Designing a minibinder for an acidic surface

How does a small protein grip a surface crowded with carboxylates? These groups are comfortable in water, and a binder that covers them must repay the cost of displacing it. That is the problem posed by our target, a GA-like domain-containing protein from Gallibacterium anatis, whose largely helical site is rich in aspartate and glutamate.

The target sequence is: VETPKTDAEKAAEELVKAAETAEEKAQEALDKANEDSSITPEEKAAIEKANEDVKKAKEKAAEAVDDLPASDVKDSLKDRVDEVNP

The starting minibinder, 94 residues long, is: MSAEEIIELMAIALKEKFKKNPELYEKMVEAMKENKDSLKVFPSGRVILRFFVDGIPQKNIAFIEDGEPTKVKVGMTEYSIEQLEKIKAILEAQ

Predicted starting complex, target first:
């Protein structure tokens, strides 16, 4: 119904999906740690690693989206990136 | 809907989720109140608050459809507005 996404837009969208997935994994790790009465050193390290992965994935996605030519697709992807670790 | 109303719904959800860990609940609510000006509204209909407890990032989401809340997500746990209304009623009866 709209113009097809360019290859660059498709690639940026995949990075946005990866950032969204990384954040879900980080939230899942935190929820599991909080279900226990205390967070072990191993659980804390896993949460910190997962949050670093989210930061890196968001940065990669944001860079790819920022490089896109102005379009409705770019605007939509920017909104999705901004929802990750806002 | 006002930021205060959204924070209240999130607090009800946190109270239920962490009812067996009141110390964590209190830290979560305090951090939310300190960060209420960081509440962001997105075109998706999501209203998101990000804050930190003991240096660990937290994310609470309110889902808004047609100007009305439908559910809240705190961490990976979702509560419908109907569930939140029941929880609030139980808390107020005490």
């Amino acid at each position: 119904v709209e113009t097809p996404k360019t290859d660059a837009e498709k690639a940026a969208e995949e990075l946005v999906k990866a950032a969204e997935t990384a954040e879900e994994k980080a939230q899942e790790a935190l929820d599991k740690a909080n279900e226990d009465s205390s967070i072990t050193p191993e659980e804390k390290a896993a949460i910190e690693k997962a949050n670093e992965d989210v930061k890196k994935a968001k940065e990669k996605a944001a860079e790819a989206v920022d490089d896109l030519p102005a379009s409705d697709v770019k605007d939509s992807l920017k909104d999705r990136v901004d929802e990750v670790n806002p | 809907m006002s930021a205060e109303e959204i924070i209240e719904l999130m607090a009800i959800a946190l109270k239920e989720k962490f009812k067996k860990n009141p110390e964590l609940y209190e830290k979560m609510v305090e951090a939310m109140k300190e960060n209420k000006d960081s509440l962001k509204v997105f075109p998706s209909g999501r209203v998101i608050l990000r804050f930190f407890v003991d240096g660990i990032p937290q994310k609470n989401i309110a889902f808004i459809e047609d100007g009305e809340p439908t559910k809240v997500k705190v961490g990976m746990t979702e509560y419908s507005i109907e569930q939140l209304e029941k929880i609030k009623a139980i808390l107020e009866a005490q």

Every structure and every change in binding here comes from computation, not from measurement. Each mutant is compared with the reference, the best design so far, which at first is the starting sequence. All swaps are in the binder, and target residues are identified as such.

1. Take I to Q at position 56, Q to V at position 58 and K to W at position 59, all in strand 3. I56 rests on target L30, Q58 grazes it, and K59 forms a salt bridge with target E23 and a hydrogen bond to the backbone of target E83. Is this mutant a poorer binder than the reference? Yes, it is predicted to be far poorer. No reliable pose emerges, perhaps because the swaps remove both a charge pair and a hydrophobic contact.

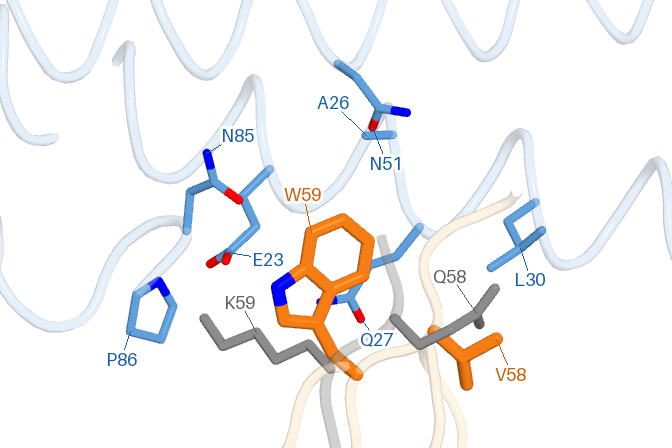
K to W at position 59 and Q to V at position 58 near target E23, Q27 and L30, with old side chains gray, new ones orange and target residues blue. Each close-up shows one of several predicted models, with close polar atoms joined by dashes; only those that persist from model to model count as bonds in the text.

2. Consider E to D at position 4, S to D at position 44 and M to K at position 76. E4, in helix 1, has no steady partner. In the loops, S44 hydrogen-bonds to target E83, while M76 lies against target Q27, E28 and D31. Does this mutant bind less well? Yes, much less well, by prediction. Its placement is uncertain. D44 may repel target E83, and lysine may pack less comfortably than methionine.

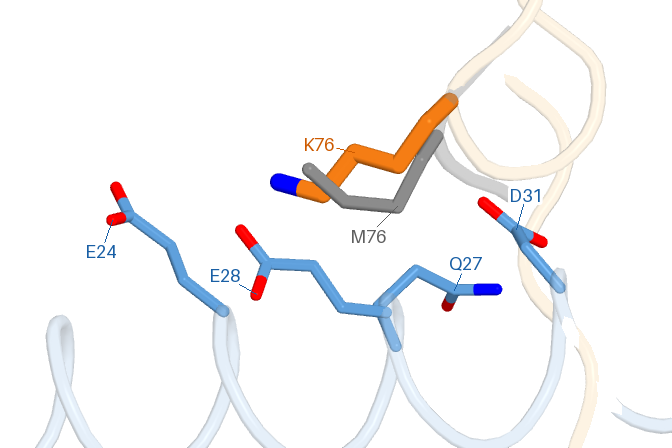
M to K at position 76, with target E24, Q27, E28 and D31.

3. Now try R to E at position 46 and M to Y at position 76. R46, in strand 2, makes a salt bridge with target E83, and M76 leans on the helix carrying target Q27. Is the effect on affinity positive, negative or null? Strongly negative, as computed. No trustworthy complex results. Charge reversal probably turns attraction into repulsion, though the rigid tyrosine ring may share the blame.

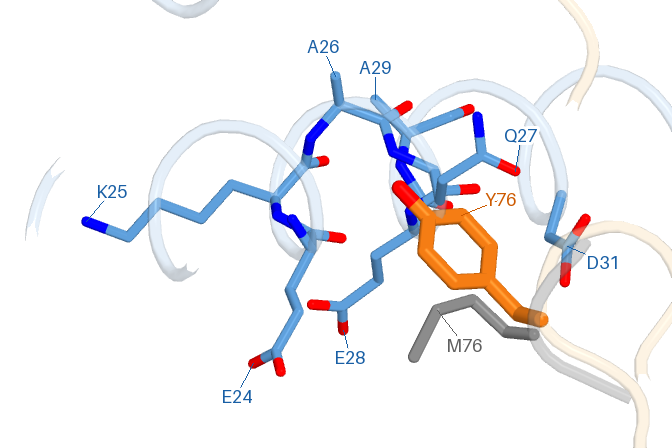
M to Y at position 76, overlaid on the reference pose beside target Q27, E28 and D31.

4. R50, in strand 2, lies on target N85 and P86, and I56 on target L30. Do R to Q at position 50 and I to S at position 56 make a poorer binder? Yes, a poorer one is predicted. Both new residues keep those partners, Q50 adds a hydrogen bond to target N85, and binder N21 reaches target S37. Presumably this cannot repay the lost positive charge and nonpolar surface.

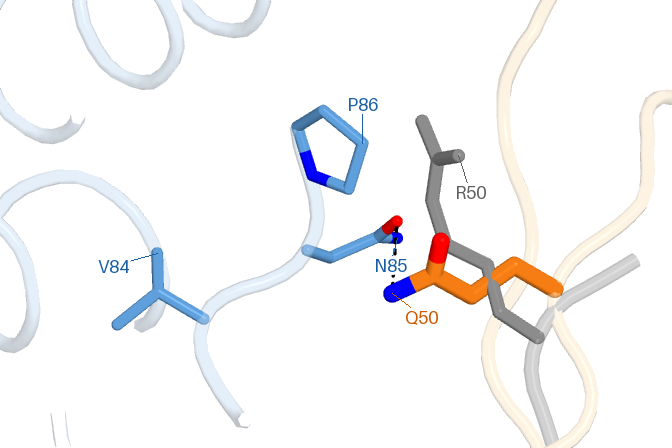
R to Q at position 50, with target V84, N85 and P86.

5. F42, in strand 1, covers target D82 and E83, while R50 meets target N85 and P86. With F to K at position 42 and R to L at position 50, does the mutant bind less well? Yes, modelled binding is far weaker. There is no dependable pose to inspect, but a new positive charge apparently cannot replace the ring and the arginine together.

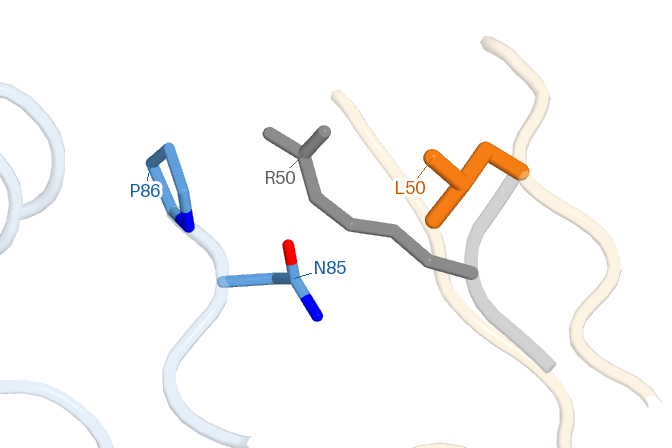
R to L at position 50, with target N85 and P86.

6. Next come L to G at position 24, F to L at position 42 and I to L at position 48. L24, in helix 2, touches target N34; F42 covers target D82 and E83; I48, in strand 2, meets target E83 and P86. Is the computed effect positive, negative or null? Negative. G24 and L48 hold no steady contacts and L42 keeps only target E83, although binder N21 gains a hydrogen bond to the backbone of target N34. Thinner packing is the likely cost.

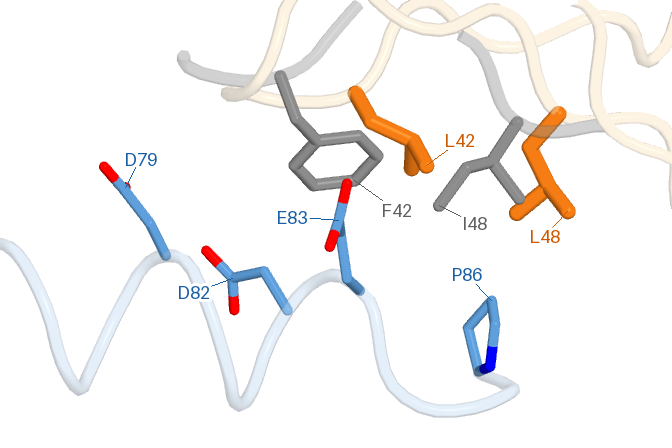
F to L at position 42 and I to L at position 48, with target D82, E83 and P86.

7. K17, in helix 1, forms a salt bridge with target D31, and F42 spans target D82 and E83. Do K to Y at position 17 and F to L at position 42 give a poorer binder? Yes, by prediction. Y17 hydrogen-bonds to target D31, and L42 touches only target E83. New hydrogen bonds form at target E83, but packing against target D79 and L30 disappears, which, with the lost charge pair, plausibly outweighs them.

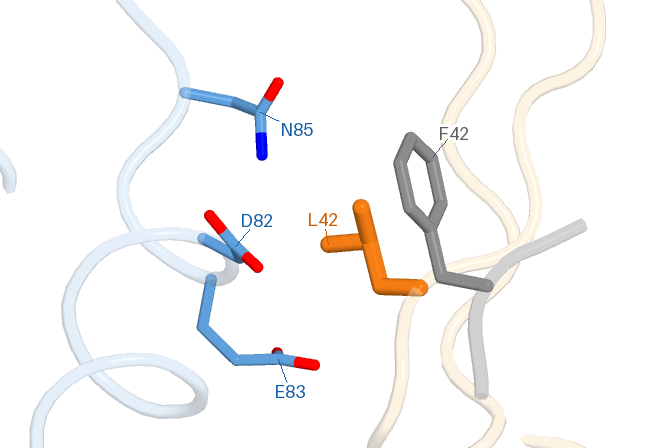
F to L at position 42 near target D82, E83 and N85, with the old binder overlaid on the new pose.

8. Suppose we combine F to K at position 42 with R to E at position 50, replacing the ring on target D82 and E83 and the arginine on target N85 and P86. Does this mutant bind less well? Yes, it is expected to bind far less well. It cannot be placed with confidence. Besides losing the ring, it brings a carboxylate toward an acidic surface, probably at a price.

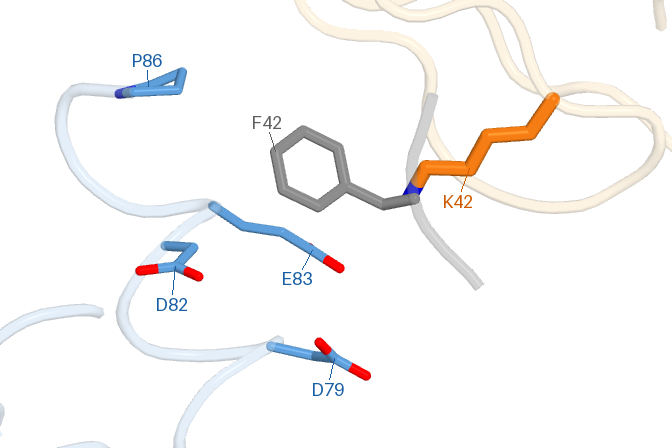
F to K at position 42, overlaid on the reference pose near target D79, D82 and E83.

9. F42 sits on target D82 and E83, and M76 on target Q27, E28 and D31. Do F to L at position 42 and M to S at position 76 raise affinity, lower it or leave it alone? They lower predicted affinity. The pose is uncertain, but both side chains shrink, so lost packing is a reasonable guess.

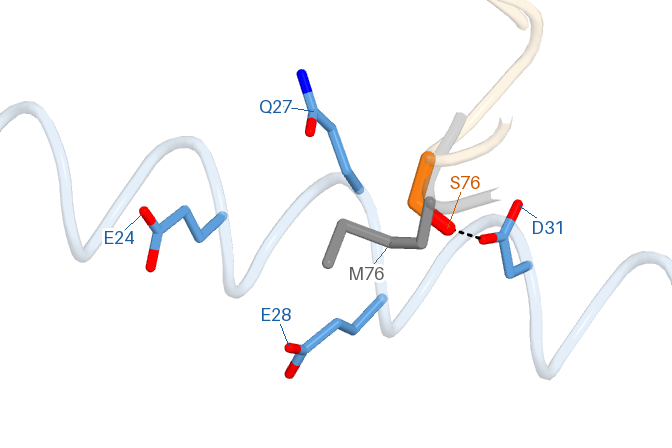
M to S at position 76, with target E24, Q27, E28 and D31.

10. Now take F to Y at position 42 and Q to W at position 58. F42 contacts target D82 and E83, while Q58 only skims target L30. Is this mutant a poorer binder? Yes, it is computed to be poorer. Yet Y42 keeps its packing and hydrogen-bonds to the backbone of target D82, and W58 settles against target L30. These contacts do not explain the decline.

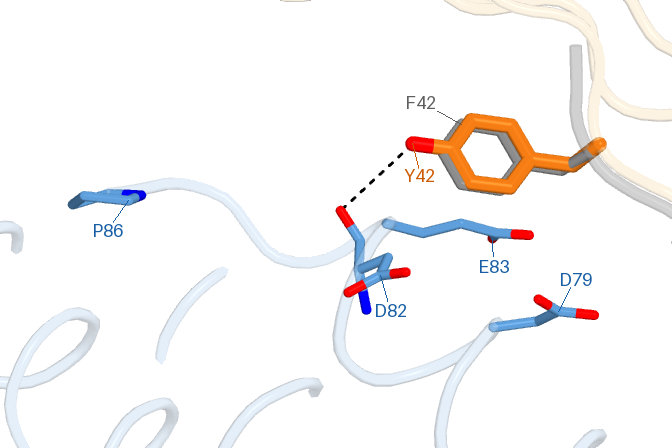
F to Y at position 42, with target D79, D82 and E83.

11. K17 pairs with target D31, and P43, in strand 1, rests against target D79. With K to A at position 17 and P to V at position 43, does the mutant bind less well? Yes, predicted binding falls sharply. No convincing arrangement is found. Alanine cannot make the salt bridge, and valine may fail to preserve a backbone shape set by proline.

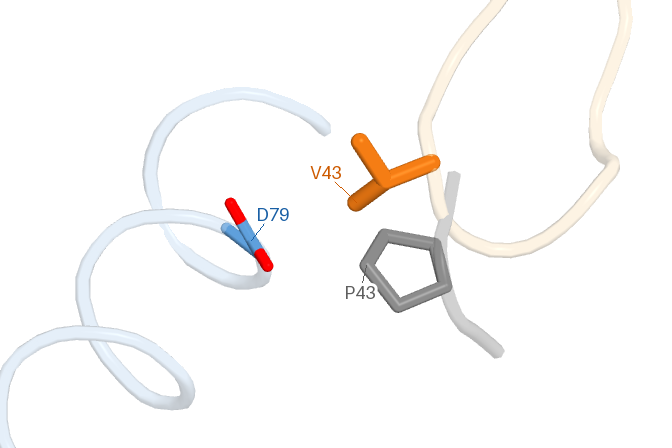
P to V at position 43, with target D79.

12. The neighbours F42 and P43 together cover target D79, D82 and E83. Is the effect of F to L at position 42 and P to E at position 43 positive, negative or null? Strongly negative for modelled affinity. The bound geometry is unresolved. Earlier mutants carrying L42 suffer less, which suggests that E43, an acid beside target D79, adds a penalty of its own.

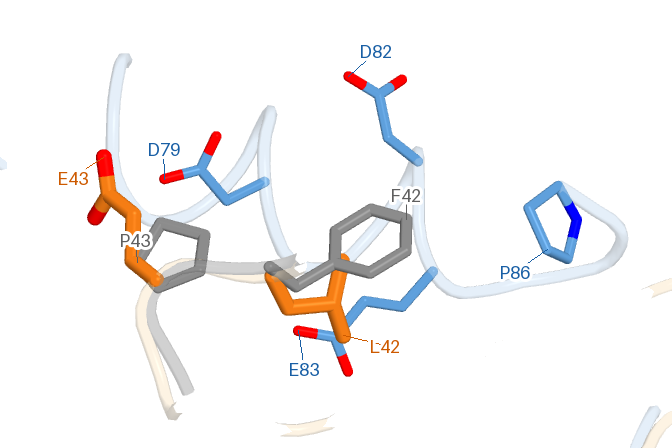
F to L at position 42 and P to E at position 43, overlaid on the reference pose near target D79, D82 and E83.

13. Consider F to L at position 18, I to V at position 48 and N to H at position 60. F18, in helix 1, leans on target N34, I48 meets target E83 and P86, and N60, in strand 3, has no steady partner. Is this mutant a poorer binder? No, it is predicted to be better, and it becomes the reference. L18 just brushes target N34, V48 keeps target E83, and H60 remains unpartnered. Binder R46 and K59 now press against target E83, S44 loses its hydrogen bond there, and binder N21 bonds to the backbone of target D36. Smaller side chains may let their neighbours settle closer, but no single swap can claim the gain.

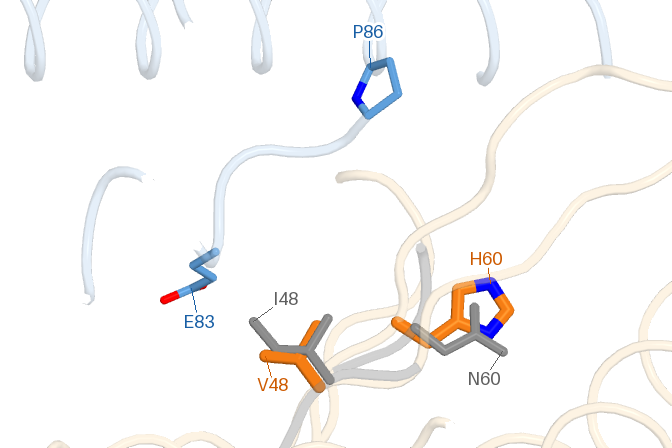
I to V at position 48 and N to H at position 60, with target E83 and P86.

14. V74, in strand 4, makes no lasting contact, whereas M76 now lies across target E24, Q27, E28 and D31. With V to I at position 74 and M to Y at position 76, does the mutant bind less well? Yes, far less well in the computation. No reliable pose appears. Tyrosine again accompanies a large loss, suggesting that this patch prefers a flexible nonpolar chain.

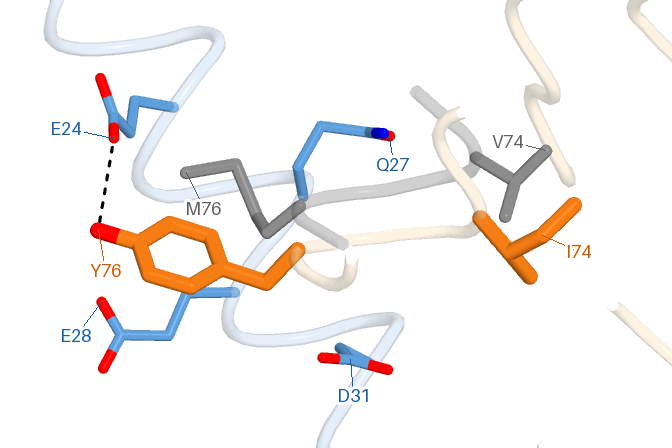
M to Y at position 76 and V to I at position 74, with target E24, Q27, E28 and D31.

15. R50, though near the like charge of target K58, now hydrogen-bonds to the backbone of target D82 and E83. K59 forms salt bridges with target E23 and E83. Is the effect of R to L at position 50 and K to T at position 59 positive, negative or null? The prediction is strongly negative. The complex is poorly defined, plausibly because neither short, neutral replacement can sustain that polar network.

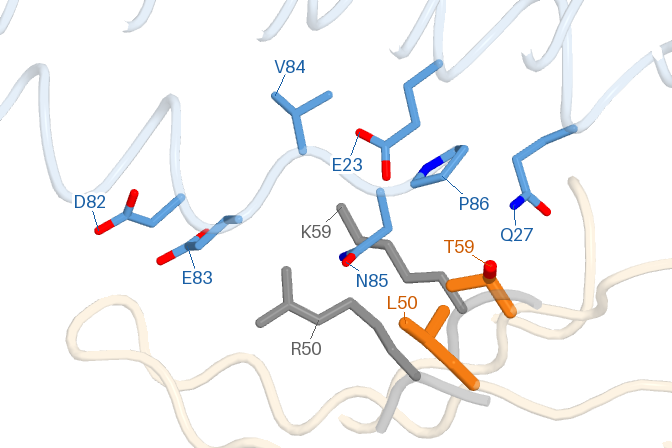
K to T at position 59 and R to L at position 50, with target E23, D82, E83 and N85.

16. L24 rests on target N34, and T77, in strand 5, scarcely reaches target D31. Do L to A at position 24 and T to R at position 77 make a poorer binder? No, a better one is predicted, and both swaps pass into the new reference. A24 only grazes target N34, as R77 does target D31 and E35. Binder K20 and N21 now lie against target D36, though N21 loses its hydrogen bond there and R46 its packing against target E83. A resettled loop or added attraction to nearby acids could explain the gain.

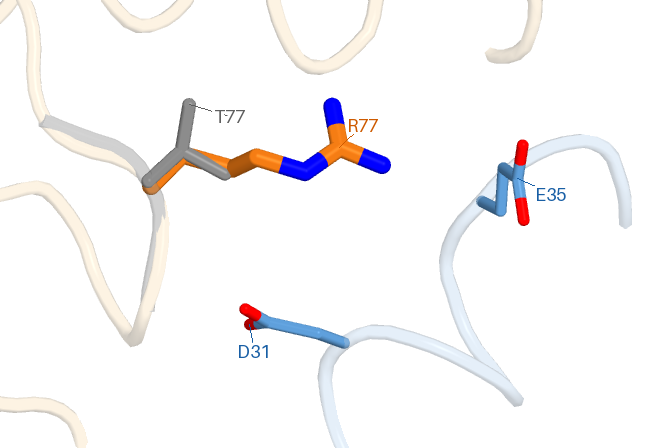
T to R at position 77, with target D31 and E35.

17. In strand 3, P57 sits against target N51 and P86, and I61 lightly touches target E83. With P to N at position 57 and I to R at position 61, does the mutant bind less well? Yes, computed binding is much weaker. N57 touches target N85 and hydrogen-bonds with target Q27 and P86. R61 forms a salt bridge with target E83, but K59 loses its own. The new bridge may merely displace the old, while proline's fit and rigidity are given up.

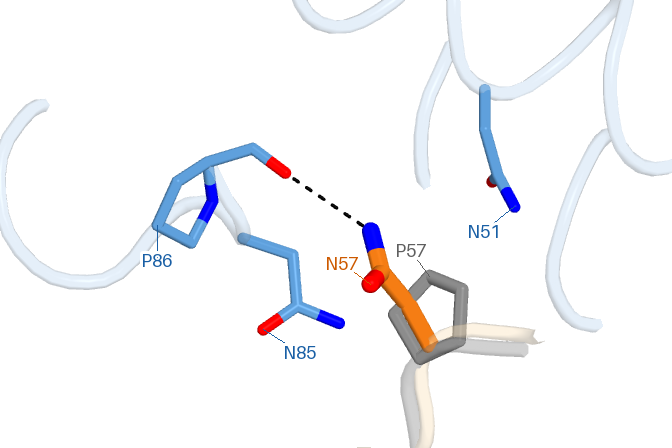
P to N at position 57, with target N51, N85 and P86.

18. R50 bonds to the backbone of target D82 and E83, and the loop residue G75 skims target Q27 and D31. Is the effect of R to M at position 50 and G to A at position 75 positive, negative or null? Strongly negative, by prediction. No secure placement is found. Methionine cannot donate arginine's hydrogen bonds, and an added methyl group may crowd or strain the loop.

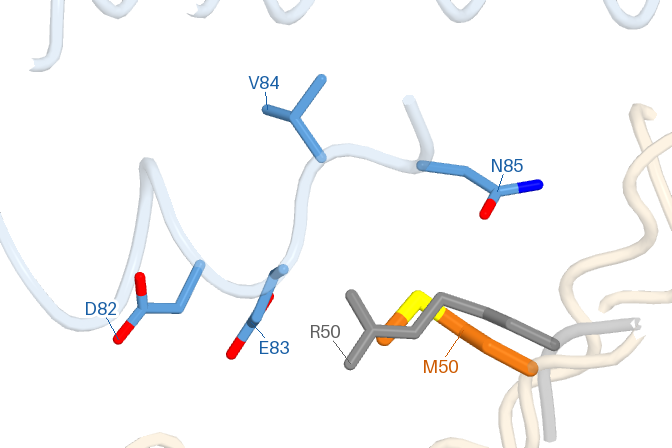
R to M at position 50, with target D82, E83 and N85.

19. Take N to F at position 21, R to K at position 50 and M to W at position 76. N21, in a loop, hydrogen-bonds to the backbone of target N34 and S37, and R50 to that of target D82 and E83; M76 covers target E24, Q27 and E28. Is this mutant a poorer binder? Yes, it is expected to be far poorer. Its pose is in doubt. Phenylalanine lacks asparagine's amide, lysine has arginine's charge without its geometry, and tryptophan is bulky; any of these could matter.

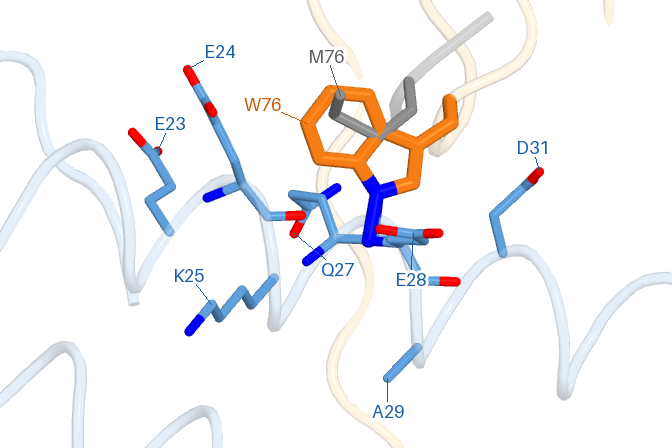
M to W at position 76, with target E24, Q27, E28 and D31.

The best design overall is mutant 16, predicted to bind far better than the start, with a confidently modelled interface. It carries F to L at position 18, L to A at position 24, I to V at position 48, N to H at position 60 and T to R at position 77.

Its sequence is: MSAEEIIELMAIALKEKLKKNPEAYEKMVEAMKENKDSLKVFPSGRVVLRFFVDGIPQKHIAFIEDGEPTKVKVGMREYSIEQLEKIKAILEAQ

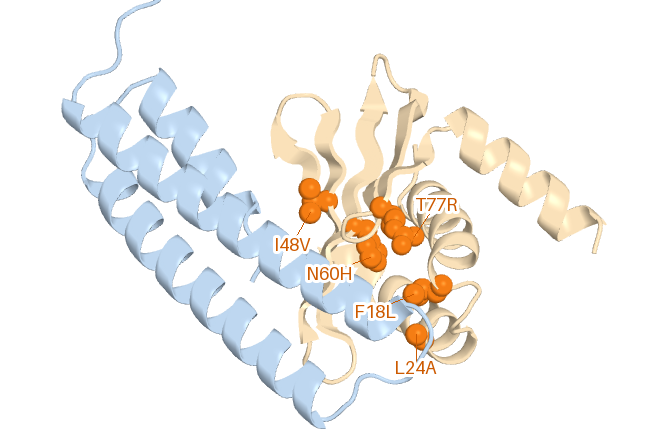
The whole final complex, with the target pale blue, the binder pale orange and side chains that differ from the start as orange spheres.

What, then, does this target want? Every mutant combines swaps, so lessons about single positions are inferences. The predictions favor well-placed positive charges: K17 at target D31, R46 at target E83, and K59 between target E23 and E83. They also favor hydrogen bonds to the target's backbone from N21 and R50.

Around these, they favor fitted nonpolar packing: F42 and P43 over target D79, D82 and E83, I56 on target L30, P57 against target N51 and P86, and flexible M76 across target E24, Q27 and E28. Smaller nonpolar residues at binder positions 18, 24 and 48 are favored in the combinations that bring H60 and R77.

The predictions argue against new acids facing the site, against removing its basic partners or the interface prolines, and against aromatic or polar replacements for M76. Nor do they reward every added charge or hydrogen bond: even on this acidic surface, what a swap displaces seems to count as much as what it adds.